Reading a nanobody interface with a zinc ribbon protein

The starting design is a 117-residue nanobody, modelled against a mostly helical patch of a zinc ribbon domain-containing protein from a Phycisphaerales bacterium. Every structure and effect described here is computed, and none has experimental confirmation.

Target sequence: MQSNDPKLVKERIITSASTRDDAAQIIYGLHIRGVRSSEIENEQKIPYTQIPGAKPPRFLILIDSDSEIQWQIAQDSIESIWDAILEQHPRAVTPSGHCSFCGYDVERLPRPTICPECGINVDSIEARRVMRERRL

Starting nanobody: QVQLQESGGGLVQAGGSLRLSCAASGSISSSDPMGWYRQAPGKQRELVAVIMSRVLDYADSVKGRFTISRDNAKNTVYLQMDSLRPEDTAVYYCNAHDKDNLDDSYWGQGTQVTVSS

Predicted complex (target, then binder):
């Protein structure tokens, strides 16, 4: 039986999504890996990142079970699931190789790249999500 | 109800190519996820590739060699298999889900792929 205690709900949050289509992709990605999950509205506007200008996501994605095994599978899988969703945004950089947040030229820096001007990891899932969401 | 029919399996030499097809009948849309799984003798069935809308995902063992695609006009999903290896030998199964109820899953009968050295 799952608990409705708000503290226990937060402990089951594996990721979040800003659109219903992204939530459906995440839930399917977990399902094919044997993990059941559900979406709920993000009523408390919990952020997914501290990047300036990012908006709270509309949905939270919860693992339906408190099983440690399912939680571990979800944690091991979620980055790969996001990589598939974010394929067309492989980095938070412009086509000319500049950081999308501050414009610093990061083209020749080694990866993973933390932009030296603004401190954002342009290769992170979070930065890539912010970039994709600007187009929503 | 959804019925799935696989075709395109067979015997091929290592390094060769095959294209599997899965024709879906019944009510299915490009938002309903479809994919390919495989099962070799003595092994558990494993994911190969899935497609849902525009999002594709692959098992690590087939990335760069296999390509999943979908023809919405024909309600058909394809698996292009290039650079085949003997370890790709398995029965390949087509799978589909109702996007709004993932417990409603549909499976084809399977098609045998055998890759000889």

Numbering runs sequentially along each chain, without an antibody scheme. The binder surrounds target Y28 with P33 from CDR1, V50 and M52 from CDR2, and H97 and L102 from CDR3. Binder L47 and V50 cover target I32, while V55 lies against target Q25, A84 and I85. Binder D57 and D103 form salt bridges with target R33 and R36, respectively. Each variant is built on, and compared with, the best design so far, called the incumbent.

Q: Does P33L+D103E make this nanobody a better predicted binder?

A: No, a far worse one. The model cannot place it reliably. Leucine removes proline's rigidity beside target Y28, and glutamate lengthens the side chain that pairs with target R36. Either could be responsible.

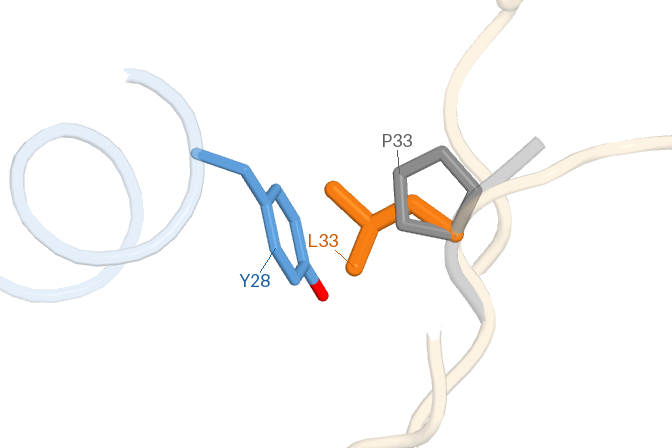
P33L near target Y28, with the variant laid onto the earlier design's pose, the old side chain gray, the new one orange and target residues blue. Only one of the repeated predictions is pictured each time, with dashes for its possible hydrogen bonds; only those that persist from model to model count as bonds in the text.

Q: Would you expect P33L+M34H to destabilise the complex?

A: Yes, it is likely greatly destabilised, and its binding position is uncertain. Binder M34 only grazes target Y28 in the incumbent. P33L is common to both setbacks, which casts suspicion on it without isolating it.

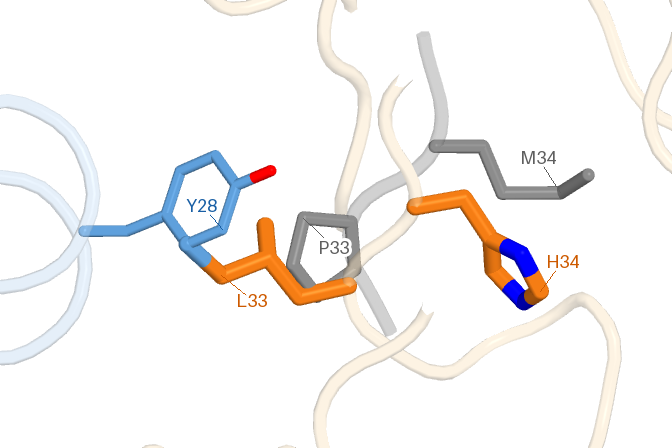
P33L+M34H beside target Y28.

Q: Does D57E+L102R bring about stronger binding than the incumbent's?

A: No, predicted binding weakens sharply, and no dependable arrangement emerges. Glutamate keeps the charge that faces target R33, whereas arginine brings a charge to where leucine rests against target I27, Y28 and H31. Their effects cannot be separated.

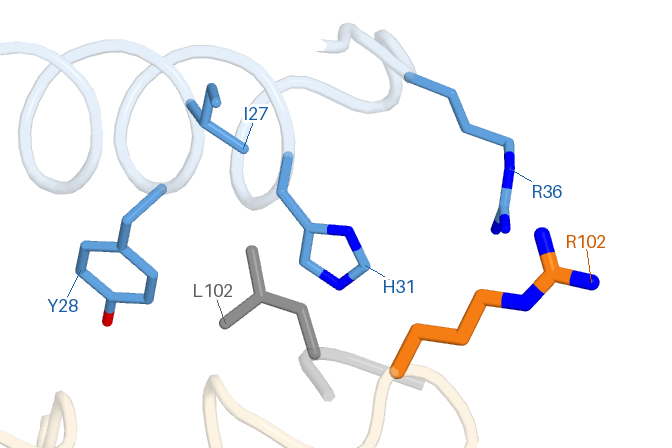
L102R, with the variant laid onto the earlier design's pose, near target I27, Y28, H31 and R36.

Q: Does the S53N+S105E variant gain or lose affinity for the target?

A: It gains predicted affinity and becomes the incumbent. Binder position 53 in CDR2 just brushes target Q25 before and after, and position 105 in CDR3 makes no lasting contact. The contacts do not explain the gain.

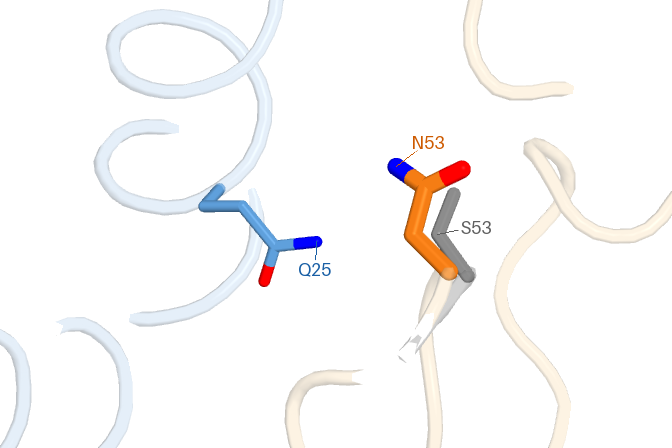
S53N near target Q25.

Q: Does L102P make the nanobody a better binder in the model?

A: No, a far worse one, with no trustworthy placement. Leucine covers target I27, Y28 and H31. Proline is shorter and restricts the backbone, so it plausibly sacrifices that coverage or distorts CDR3.

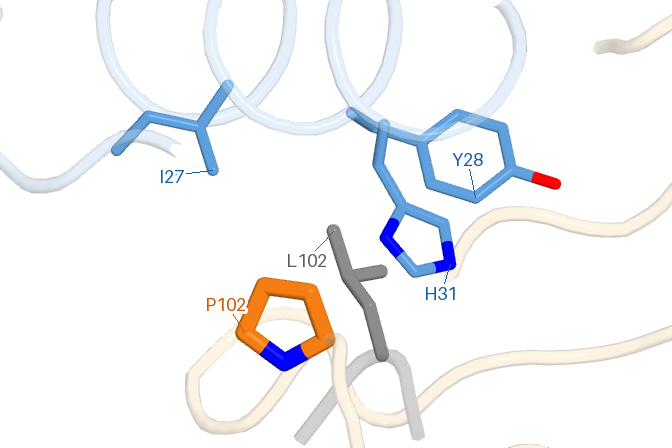
L102P beside target I27, Y28 and H31.

Q: Would you expect D57M to destabilise the complex?

A: No, the complex is likely stabilised, and D57M is carried forward. The salt bridge to target R33 disappears, as does binder V50's contact with target I32, but methionine settles against target G29, I81 and A84. A flexible hydrophobic side chain apparently suits this nonpolar surface better than a charge, which is costly to strip of water.

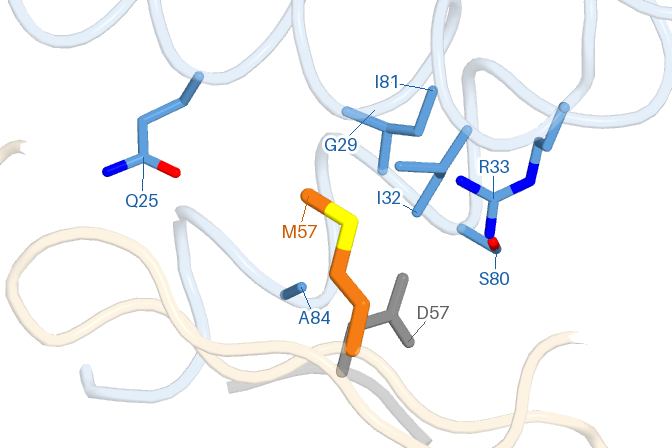
D57M among target Q25, G29, I32, R33, I81 and A84.

Q: Does V50S+L102R give stronger binding than the incumbent's?

A: No, computed binding weakens. Serine still meets target Y28, and binder H97 picks up target H31. Arginine leaves target I27, Y28 and H31, forming a salt bridge with target D64 and a hydrogen bond to the backbone of S37, while pressing against the like-charged R36. These polar contacts may not repay the lost packing, though the smaller, polar serine could also contribute.

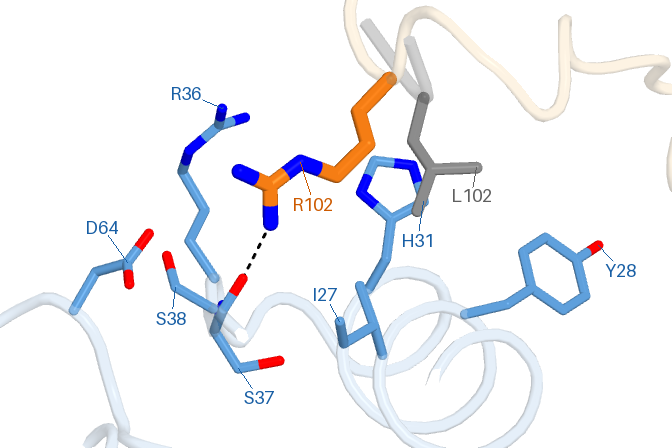
L102R with target I27, Y28, H31, R36, S37 and D64.

Q: Does the M52I variant gain or lose affinity?

A: It loses a great deal of predicted affinity. Methionine lies against target A24, Q25 and Y28, with a backbone hydrogen bond to Q25, and isoleucine keeps only Y28. Binder V50 regains target I32, but M57 loses target A84. Isoleucine branches close to the backbone and probably lacks the reach needed here.

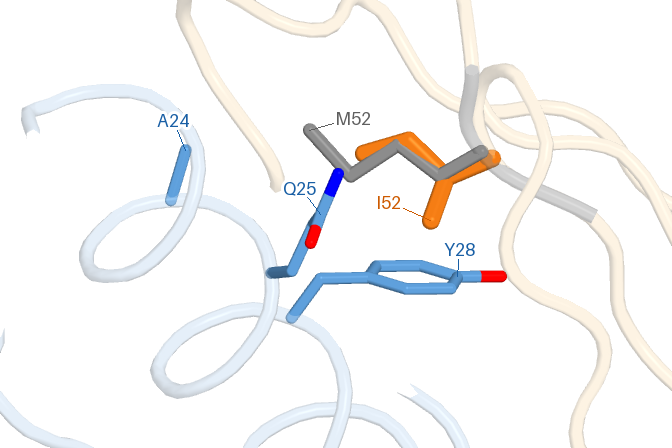
M52I beside target A24, Q25 and Y28.

Q: Does M52D+V55I make for a better predicted binder?

A: No, a much worse one, which the model cannot seat with confidence. Aspartate puts a short, charged group where methionine packs, and isoleucine adds bulk where valine meets target Q25, A84 and I85. The M52I result makes position 52 a suspect, but V55I may matter too.

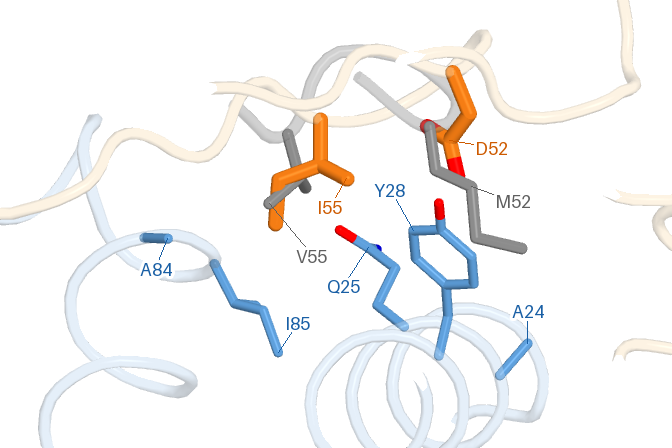
M52D+V55I with target A24, Q25, Y28, A84 and I85.

Q: Would you expect N53Y+L102F to destabilise the complex?

A: Yes, it is likely much less stable. Yet phenylalanine keeps leucine's contacts with target I27, Y28 and H31 and adds a backbone hydrogen bond to H31, while tyrosine, like asparagine, only skims target Q25. The contacts leave this loss unexplained.

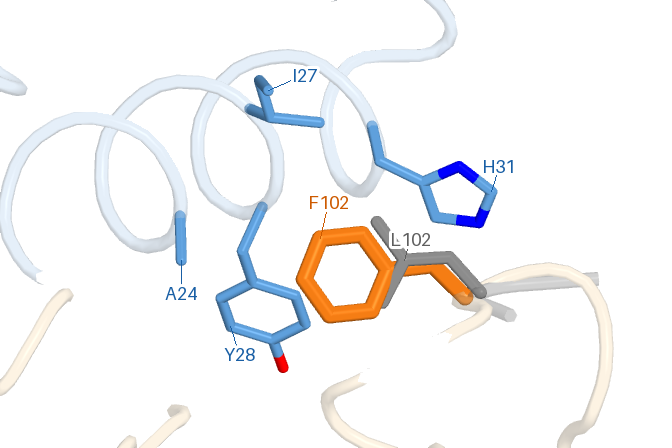
L102F among target A24, I27, Y28 and H31.

Q: Does H97Y bring about stronger binding than the incumbent's?

A: No, modelled binding weakens. Histidine contacts target Y28, and tyrosine reaches both Y28 and H31. The larger ring may crowd this spot, although the contacts show no cause. Touching more of the target does not guarantee an improvement.

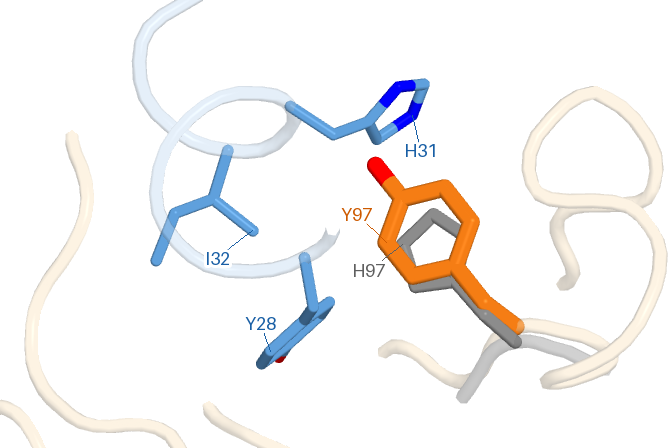
H97Y near target Y28, H31 and I32.

Q: Does the P33V+L56I variant gain or lose affinity?

A: It loses predicted affinity heavily, and its placement is unresolved. Binder L56 in CDR2 has only a marginal contact with target A84, whereas P33 sits against target Y28. Every replacement of P33 has fared badly, suggesting that its ring shapes CDR1 to fit, but each came with a second substitution.

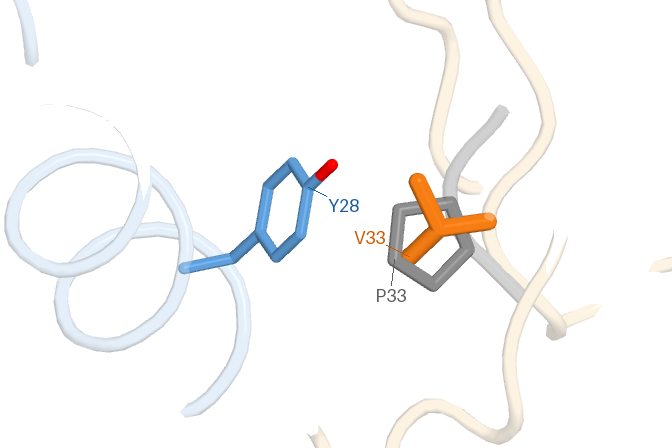
P33V beside target Y28.

Q: Does M52L+V55P make the nanobody a better predicted binder?

A: No, a far worse one, lacking a reliable binding geometry. Leucine may not reach target A24 and Q25 as methionine does, and proline could bend CDR2 where valine meets target A84 and I85. Neither can be singled out.

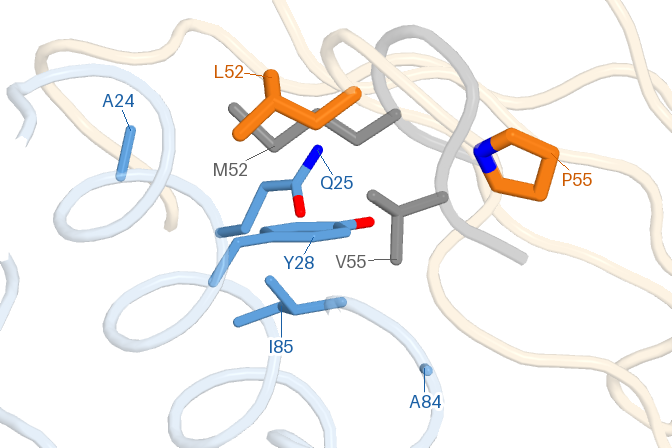
M52L+V55P with target A24, Q25, Y28, A84 and I85.

Q: Would you expect M52F+D98N to destabilise the complex?

A: No, it is likely stabilised, and this variant becomes the incumbent. Phenylalanine preserves the contacts with target A24, Q25 and Y28 and the backbone hydrogen bond to Q25. Binder V50 recovers target I32 and L102 gains a backbone hydrogen bond to target H31, while M57 loses target A84. The ring may fill the site well, but D98N, though it makes no persistent contact, removes a charge from CDR3 and could share the credit.

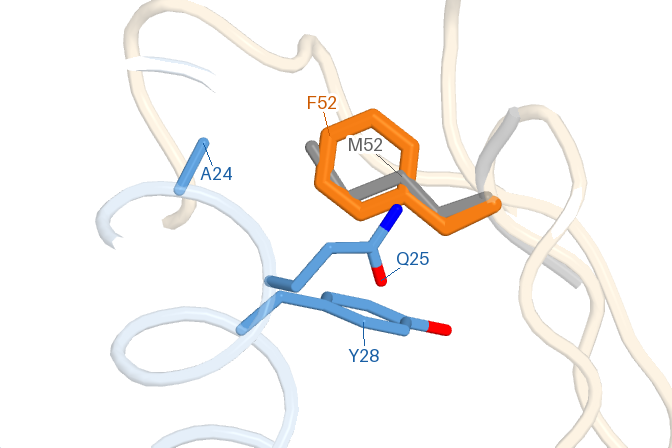
M52F against target A24, Q25 and Y28.

Q: Does L56V bring about stronger binding than the incumbent's?

A: No; predicted binding roughly matches it, so the incumbent stays. Both side chains merely graze target A84, which probably explains the tolerance. Binder M57 regains A84 without evident benefit.

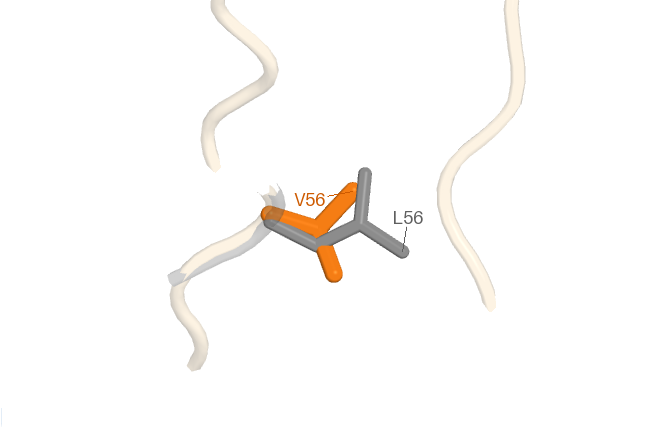
L56V, with no target residue close enough to be drawn.

The best design overall carries M52F+S53N+D57M+D98N+S105E. It is predicted to bind far better than the start, with a confidently modelled interface.

Final nanobody: QVQLQESGGGLVQAGGSLRLSCAASGSISSSDPMGWYRQAPGKQRELVAVIFNRVLMYADSVKGRFTISRDNAKNTVYLQMDSLRPEDTAVYYCNAHNKDNLDDEYWGQGTQVTVSS

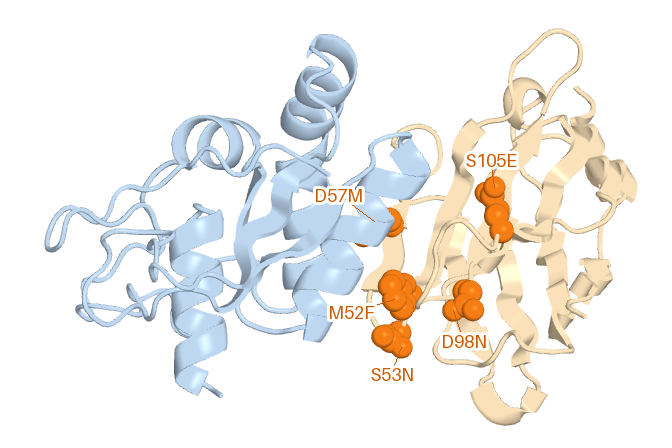
The whole final complex, with the target pale blue, the binder pale orange and side chains that differ from the start as orange spheres.

The predictions favor a largely hydrophobic grip around target Y28. On the binder, that means proline at 33, valine at 50, histidine rather than tyrosine at 97, and leucine at 102 to cover target I27 and H31 as well. Position 52 appears to need a long or aromatic nonpolar side chain, methionine or phenylalanine, that also reaches target A24 and Q25. Position 57 does better with methionine against target G29 than with an aspartate paired to target R33.

Around this core, the best design keeps binder L47 on target I32, V55 on target Q25, A84 and I85, and the D103 salt bridge to target R36, though none was varied alone. The clearest things to avoid are isoleucine at 52 and proline at 102. Replacing P33, putting aspartate or leucine at 52, or putting arginine or phenylalanine at 102 also looks unfavorable, although that evidence comes only from paired substitutions.